Side-chain edits in a minibinder against galactose oxidase

The starting design is a 71-residue minibinder modelled against a galactose oxidase from Acidobacteriota, possibly a single domain of the enzyme.

Target: MGAIILGRPNDSRIIASGFSEIGRSAIEAWFPTSMTNVPSARSGHTAVWTGTEMIIWGGSTLIIGGFTNTGARYDPTTDTWRPISTTNAPSPRSNHTAVWTGTEMIIWGGIGLLGPLNTGARYDPATDTWRPISTTNAPSPRSNHTAVWTGTEMIIWGGSDSRGPLNTGARYNPATDTWTPISTTNAPSARSAHTAIWTGSEMIIWGGAGSGGTRTNTGGRYDPRTDSWRPVSTTGAPSARSHHTAVWTGSVMIVWGGINNIDFLATGGRYDPARDSWSAMSTANAPDGRSQHTAVWTGSEMLIWGGTNLNGAQSSGGRYDPRANSWSSFTSSNAPSARSGHTAIWTGTEMVIWGGIGPLNTGGRLGFLSFYRKN

Starting design: MDIFKHLDNSEEFKEYMIELMEWARKNYSGEAMKHLDEYFEEIINGNAYIDWDMFDLFGTYLNVFIKKQGK

Backbone model:
């Protein structure tokens, strides 16, 4: 009859001490990401989940010029990092976008040493190779735009350049390496720090900051099959804001947090595109208002983590259940240090946080402790 | 004070952002001011080019900070 103890999943020290891992507990815990072969500290980088690995790329390192063209792949099951090739990689940049196509990561836009960029590339992790993407009919150079993957095309929209916010975009088809500009007829007004999600049939744009820093509670629904826009209702919408987050649940878009000219926001809303209607989110037990946090959708709950407000960077977060319209907590014990400008991905079982303003080369996985039994 | 003055001109708003922060340091103190100053220093030191969004975000943080004085 062996003793039972708790530890991190796949803990080689516990296994070497004569224990066998016998199952997952219900006890949530943070596990730090490995510091072995870790990429250099950065913020303004991107992260995508491939189904097996997190790929991070680019960003700003706070060294002269600040930008990097390096990245790495993180395997959460082994807690290991390996670098990705820089051969033919896009030029060093931050505040670009990344999407995962199912086989490749596509990087586009952002800001580099000489300003905004209209270039990008495709990274194939199976071969560790980069290929550039066409600039013909690409959107104008920009950063802080949004990107979504439709299953066949990447859609770029909005963002800003040195003269301010943009209301233009384009669809990129990697099968043909071609760009098709998006209609501006009935498009949302020019904006940056908005959100975009893909519903399976439409891209929904919401919120953001326009010329002169004016926040909006408006949005648009873009249908790539018809190249047309229709508005998102403002009836019952969350107040005008930017630097909020959005997730798609399969049926509603959830927006939460962000900032306006009055405060950091702890409010949000649920938008149902089938009805073009908003439902309010509970604020009971909601995390403190914040901006530059992250949000992921687990399949049943939205997890938010980190960000900043006037109390400084946050190492806290929350879980939101849209069916119950309720907030609950998750552990802050051993959470990554308080930060903003980090990335988050959902693996199917864990939220993985990495990097951020500092800059930081640390992160964590929010998962569950494992039971171990003495052999 | 028009915190968003020059927002649509990247070279002017970097210089103005520096002026705004110098003004804020002279007029305010406390823990919230310290956090704002640390955030500003990370932004300015992390990039050779400061884009519209970074200045808008910083200006917005400063504006919220100013409005919260006296609470």
């Amino acid at each position: 009859m062996g003793a039972i103890i708790l530890g991190r999943p796949n803990d080689s020290r516990i296994i070497a001490s004569g224990f066998s891992e016998i199952g997952r507990s219900a006890i949530e815990a943070w596990f730090p990401t490995s510091m072995t072969n870790v990429p250099s500290a950065r913020s303004g980088h991107t992260a995508v989940w491939t189904g097996t690995e997190m790929i991070i790329w680019g960003g700003s390192t706070l060294i002269i010029g600040g930008f990097t063209n390096t990245g790495a792949r993180y395997d959460p099951t082994t807690d290991t990092w390996r670098p990705i090739s820089t051969t033919n990689a896009p030029s060093p940049r931050s505040n670009h976008t990344a999407v995962w196509t199912g086989t490749e990561m596509i990087i586009w836009g952002g800001i580099g040493l000489l300003g905004p960029l209209n270039t990008g590339a495709r990274y194939d992790p199976a071969t560790d190779t980069w290929r550039p993407i066409s600039t013909t009919n690409a959107p104008s150079p920009r950063s802080n735009h949004t990107a979504v993957w439709t299953g066949t095309e990447m859609i770029i929209w909005g963002g800003s350049d040195s003269r301010g916010p943009l209301n233009t975009g384009a669809r990129y088809n990697p099968a043909t390496d071609t760009w098709t500009p998006i209609s501006t007829t009935n498009a949302p007004s020019a904006r940056s720090a908005h959100t975009a999600i893909w519903t399976g049939s439409e891209m929904i744009i919401w919120g953001g900051a326009g010329s002169g820093g004016t926040r909006t509670n408006t949005g648009g629904r873009y249908d790539p099959r018809t190249d047309s826009w229709r508005p998102v209702s403002t009836t019952g919408a969350p107040s005008a804001r930017s630097h909020h987050t959005a997730v798609w649940t399969g049926s509603v878009m959830i927006v939460w947090g962000g900032i306006n000219n009055i405060d950091f926001l702890a409010t949000g809303g649920r938008y149902d595109p089938a009805r073009d209607s908003w439902s309010a989110m509970s604020t009971a037990n909601a995390p403190d208002g914040r901006s530059q946090h992250t949000a992921v959708w687990t399949g049943s709950e939205m997890l938010i983590w980190g960000g900043t407000n006037l109390n400084g960077a946050q190492s806290s977060g929350g879980r939101y259940d849209p069916r119950a319209n309720s907030w609950s907590s998750f552990t802050s014990s051993n959470a990554p240090s308080a930060r903003s400008g980090h990335t988050a991905i959902w693996t199917g079982t864990e939220m993985v946080i990495w990097g951020g303003i500092g800059p930081l080369n640390t992160g964590g996985r929010l998962g569950f402790l494992s039971f171990y039994r003495k052999n | 004070m028009d915190i968003f003055k020059h927002l649509d001109n990247s070279e002017e708003f970097k210089e103005y952002m520096i002026e705004l922060m110098e003004w804020a340091r002279k007029n305010y103190s406390g823990e919230a001011m310290k956090h704002l100053d640390e955030y500003f220093e990370e932004i300015i030191n992390g990039n050779a080019y400061i884009d519209w969004d970074m200045f808008d975000l910083f200006g917005t943080y400063l504006n919220v900070f100013i409005k919260k004085q006296g609470k």

The binder lies across a surface made mostly of target loops. Its third helix runs from Trp52, beside the target's Pro165, past the target's Arg215 to the loops bearing Phe264 and Leu310. The second helix and the loops make further contacts. All structures here are computed models, and the binding outcomes are predicted from them, not measured. Each variant is built on and compared with the template, the best design so far.

1. With glycine 46 to methionine, asparagine 47 to tryptophan, leucine 57 to histidine and valine 64 to phenylalanine, affinity is estimated to be lower than the template's. In the template, Gly46 hydrogen-bonds through its backbone to the target's Ser60, Asn47 grazes Phe67, Leu57 rests on His243 and Gln292, and Val64 nestles among Ile259, Ile262 and Phe264. The variant cannot be placed reliably. Crowding is plausible, but no single edit can be blamed.

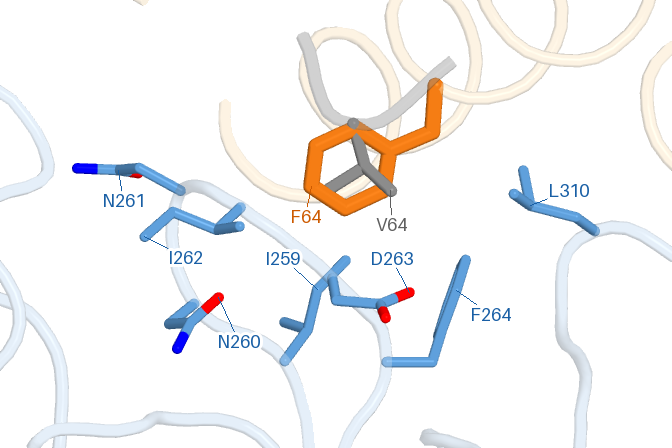
Valine 64 to phenylalanine near the target's Ile259, Phe264 and Leu310, with the old side chain gray, the new one orange and target residues blue. Here and below, any dashes link polar atoms that lie close in one sampled model; a bond that most other predictions lack is treated as absent in the text.

2. Together, phenylalanine 4 to isoleucine, aspartate 56 to threonine, leucine 57 to tyrosine and tyrosine 61 to tryptophan are predicted to hurt binding badly. No dependable pose emerges. Phe4 only brushes the target, but threonine cannot reproduce the salt bridge from Asp56 to the target's Arg215, and the larger rings may not fit where Leu57 meets His243 and Tyr61 meets Phe264. These possible costs cannot be separated.

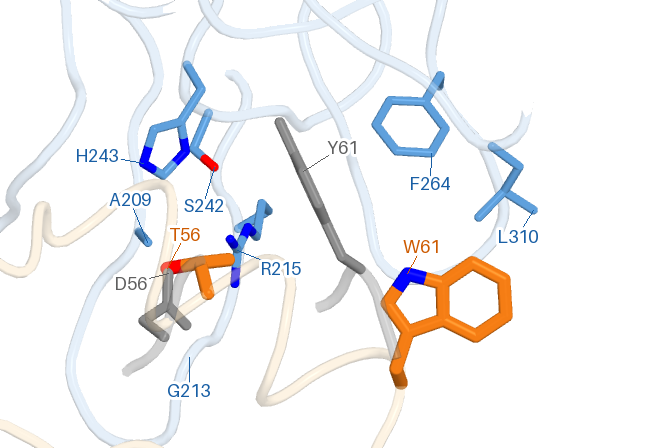
Tyrosine 61 to tryptophan and aspartate 56 to threonine, overlaid on the earlier pose near the target's Arg215, His243 and Phe264.

3. The binder with lysine 71 to glutamate is predicted to outbind the template by a wide margin. Neither side chain at this terminal position touches the target consistently. Elsewhere, the binder's Asn47 gains a hydrogen bond to the target's Ser60. The charge reversal may act indirectly, but the contacts do not explain so large a gain. This variant becomes the template.

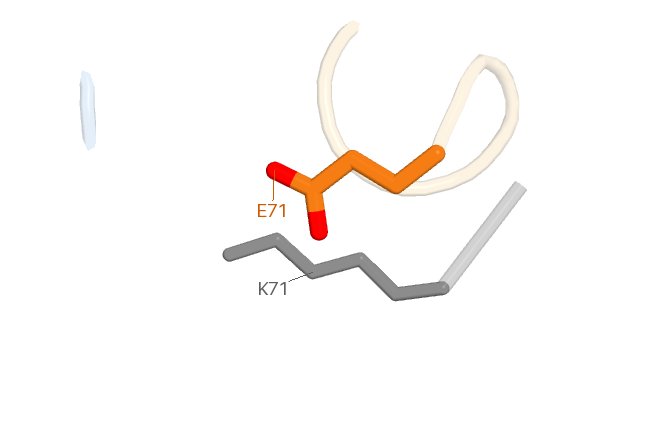
Lysine 71 to glutamate, with no target residue near enough to draw.

4. For tyrosine 61 to histidine, estimated affinity is far below the template's. Tyr61 lies against the target's Phe264 and Leu310 and hydrogen-bonds to the backbone of Asn309, whereas the variant has no trustworthy pose. The shorter, more polar histidine probably cannot both cover those hydrophobic residues and reach the backbone.

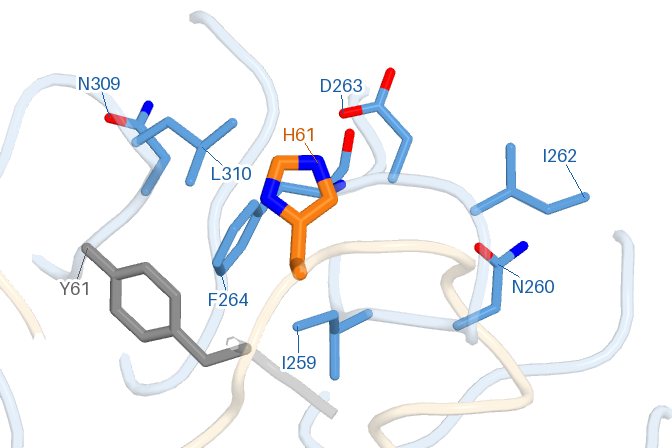
Tyrosine 61 to histidine, superposed on the earlier pose beside the target's Phe264, Asn309 and Leu310.

5. Changing phenylalanine 65 to tryptophan sharply weakens predicted binding. Both rings sit against the target's Leu310, so the contacts leave the loss unexplained. The bulkier indole may simply fit less well.

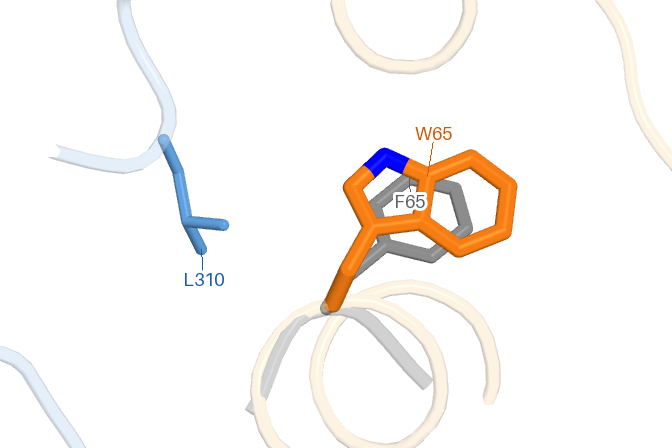
Phenylalanine 65 to tryptophan beside the target's Leu310.

6. The binder with valine 64 to threonine is expected to underperform the template greatly. Threonine keeps contact with the target's Ile262, Asp263 and Phe264 and hydrogen-bonds to the backbone of Asn261, but loses valine's contact with Ile259. The binder's Asp8 also gains a bond to the target's Ser211. Since valine and threonine are similar in shape, the likely cost is a hydroxyl replacing a methyl in largely hydrophobic surroundings.

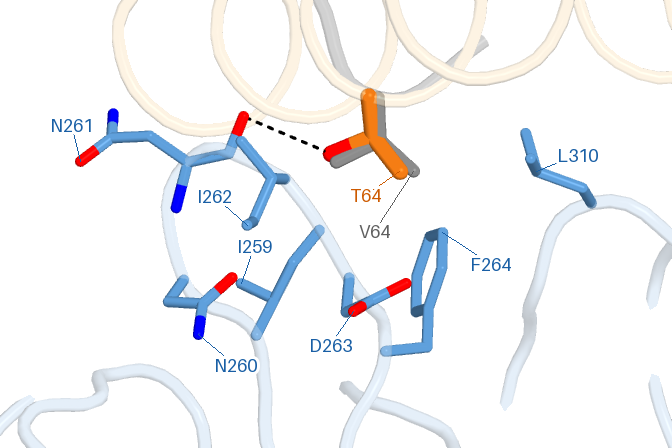
Valine 64 to threonine among the target's Ile259, Asn261, Ile262 and Phe264.

7. With histidine 6 to tyrosine, lysine 14 to arginine, alanine 48 to glycine and lysine 67 to arginine, estimated affinity is higher than the template's. Tyr6 reaches the target's Pro116 and Ser162, where histidine made no lasting contact. Arg67 hydrogen-bonds to the backbone of the target's Asn261, which lysine only skimmed. Position 14 stays off the interface and position 48 remains marginal. The binder's Asn9 gains a bond to Ser162, while Tyr39 and Tyr61 lose theirs to Gln292 and Asn309. This comparison cannot apportion credit, and all four edits enter the template.

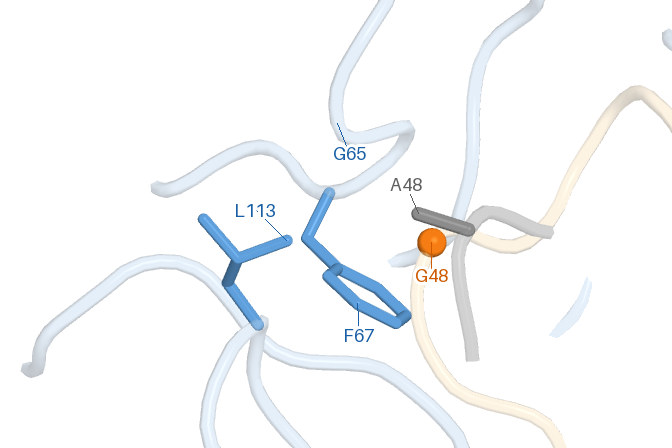
Alanine 48 to glycine near the target's Gly65, Phe67 and Leu113.

8. The asparagine 9 to aspartate edit is predicted to be about neutral for binding. Both residues touch and hydrogen-bond to the target's Ser162, which suggests that an amide or a carboxylate serves equally well. Other contacts shift in both directions, and the template keeps asparagine.

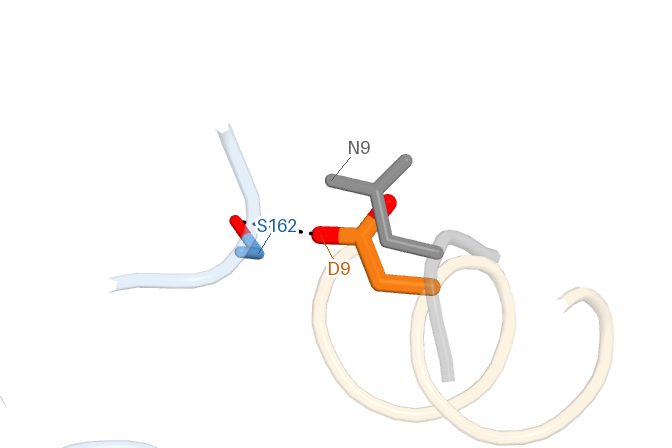
Asparagine 9 to aspartate beside the target's Ser162.

9. The binder with arginine 67 to phenylalanine is computed to fall far short of the template. The ring leans on the target's Ile262 but cannot donate arginine's hydrogen bond to the Asn261 backbone. The binder's Asn9 and Asn47 also lose their bonds to Ser162 and Ser60. Hydrophobic contact alone appears insufficient here.

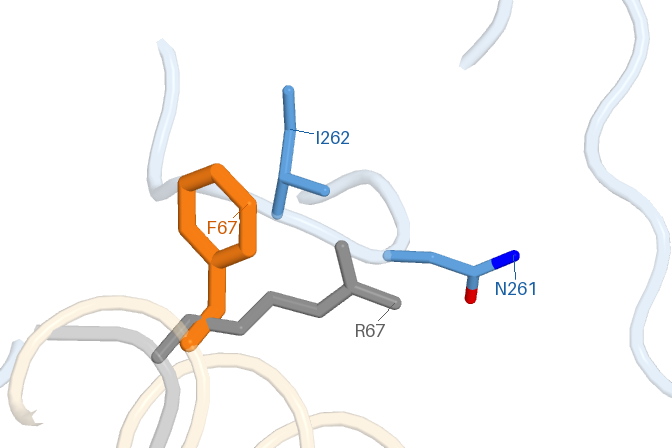
Arginine 67 to phenylalanine near the target's Asn261 and Ile262.

10. For arginine 67 to lysine, a reversion, affinity is estimated to be lower than the template's. Lysine touches the target's Ile262 without bonding to Asn261, and the binder's Asn9 again leaves Ser162. Positive charge may explain why lysine fares better than phenylalanine, while arginine's longer reach and guanidinium group seem to add more. Arg67 therefore probably contributed to variant 7's gain.

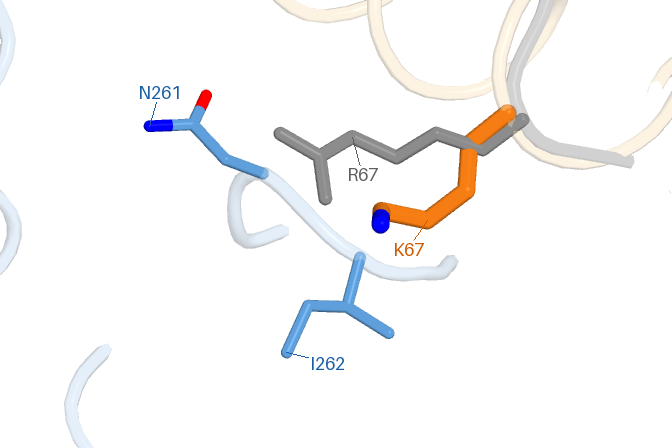
Arginine 67 to lysine near the target's Asn261 and Ile262.

11. Changing valine 64 to glutamine is predicted to harm binding severely. Valine sits among the target's Ile259, Ile262, Phe264 and Leu310, and the variant finds no reliable placement. A longer, polar side chain seems ill suited to this niche, consistent with the threonine result.

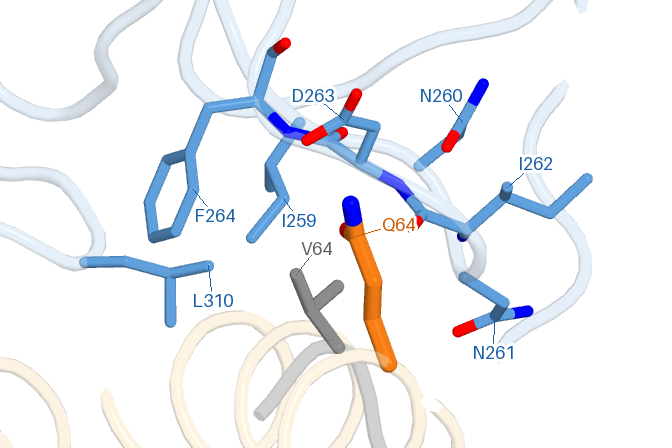
Valine 64 to glutamine, overlaid on the earlier pose among the target's Ile259, Ile262, Phe264 and Leu310.

12. The binder with glutamate 42 to aspartate is predicted to trail the template by far. Glu42 lies along the target's Ile357 and Gly358, whereas aspartate makes no persistent contact. The binder's Asn9 and Tyr49 also lose contacts with Ser162 and Leu114, although Asp53 gains a bond to Asn144. With charge unchanged, the missing methylene probably matters, for reach or for helix stability.

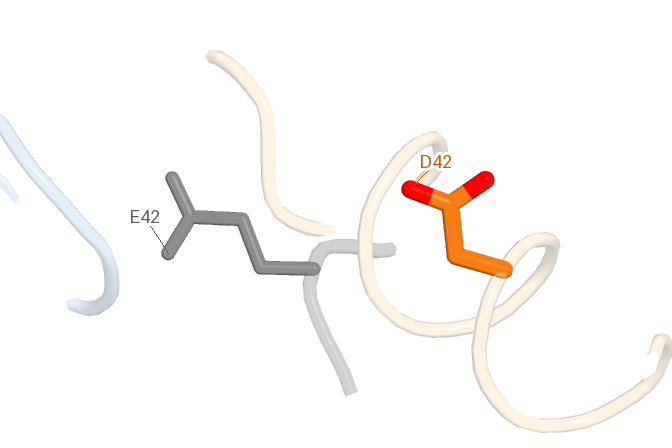
Glutamate 42 to aspartate, with the old binder laid onto the new pose and no target residue close enough to draw.

13. For aspartate 51 to serine, estimated affinity exceeds the template's. Serine retains contact with the target's Ile111 but gives up aspartate's hydrogen bonds to Asn95, Ser143 and Asn144. Further along, the binder's Thr60 gains contact with Asn260 and Asn261, and Tyr61 trades its bond to Ser291 for one to the Asn309 backbone. Stripping water from a carboxylate may have cost more than its bonds repaid. Serine joins the template.

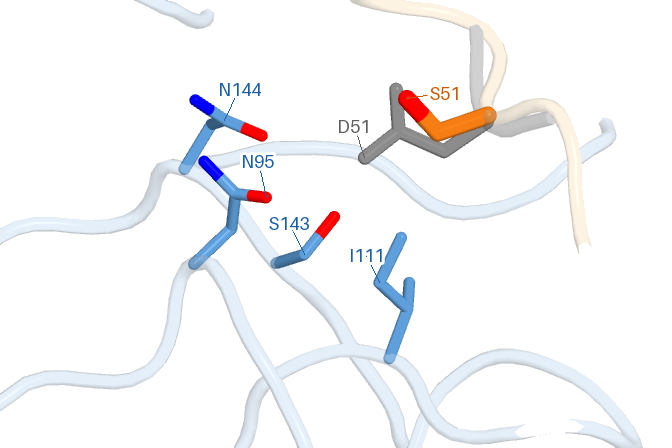
Aspartate 51 to serine near the target's Asn95, Ile111, Ser143 and Asn144.

14. The tyrosine 49 to lysine edit hurts predicted binding. Lysine still touches the target's Phe67, Ile111 and Leu114 and adds Leu113, but loses Gly115 and Pro116, while the binder's Ser51 leaves Ile111. A flat ring probably covers this nonpolar patch better than a flexible, charged chain.

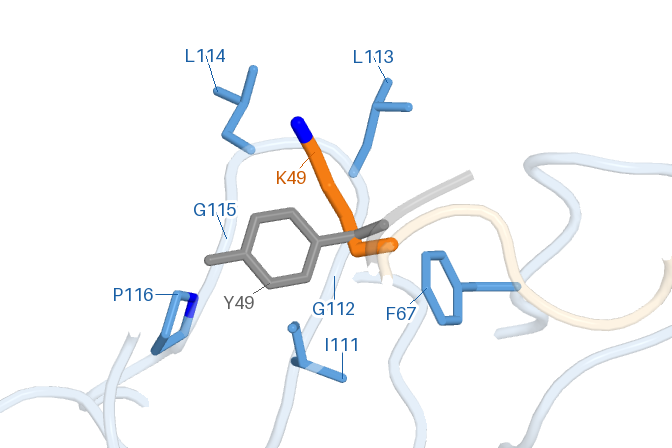
Tyrosine 49 to lysine among the target's Phe67, Ile111, Leu114 and Pro116.

15. The binder with aspartate 8 to tyrosine is predicted roughly to match the template. Both residues rest against the target's Arg163 and hydrogen-bond to Ser162 through their own backbone, which may explain why the side chain matters little. Aspartate stays.

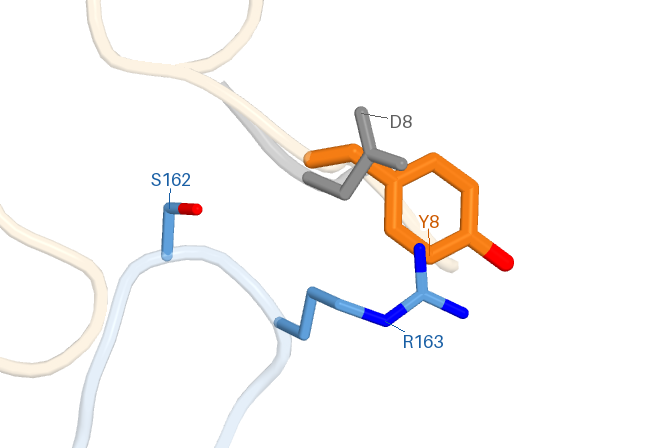
Aspartate 8 to tyrosine beside the target's Ser162 and Arg163.

The best design overall is variant 13, which carries Tyr6, Arg14, Gly48, Ser51, Arg67 and Glu71. Its interface is modelled with confidence, and its predicted binding is far stronger than the starting design's.

Final design: MDIFKYLDNSEEFREYMIELMEWARKNYSGEAMKHLDEYFEEIINGNGYISWDMFDLFGTYLNVFIRKQGE

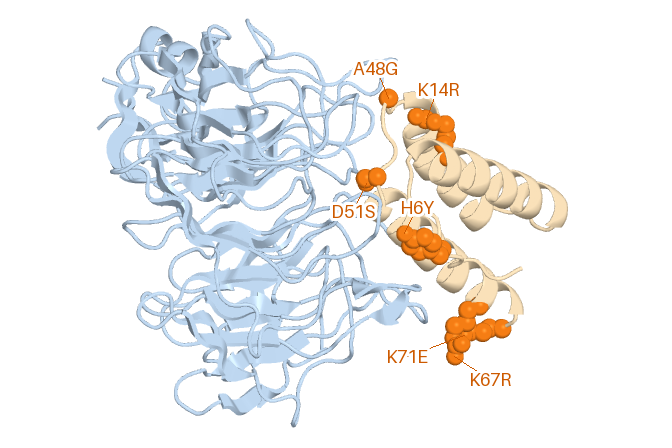
The final complex, with the target pale blue, the binder pale orange and side chains that differ from the start as orange spheres.

Against this target, the predictions favor a third helix with closely fitted hydrophobic residues: valine at 64 among the target's Ile259, Ile262 and Phe264, tyrosine at 61 against Phe264, and phenylalanine at 65 on Leu310. They prefer arginine at binder position 67, although in the final model it rests on the target's Ile262 without the Asn261 bond. The binder's Trp52 and the salt bridges from Asp56 and Lys68 to the target's Arg215 and Asp263 persist, but none is tested alone.

Elsewhere on the binder, the predictions favor an aromatic ring at 49, glutamate's length at 42, a small uncharged residue at 51 and, for unclear reasons, glutamate at 71. Positions 8 and 9 tolerate the edits tried. The models argue against polar residues at 64, histidine at 61, extra bulk at 65, phenylalanine at 67 and lysine at 49, and against assuming that an added hydrogen bond means tighter binding.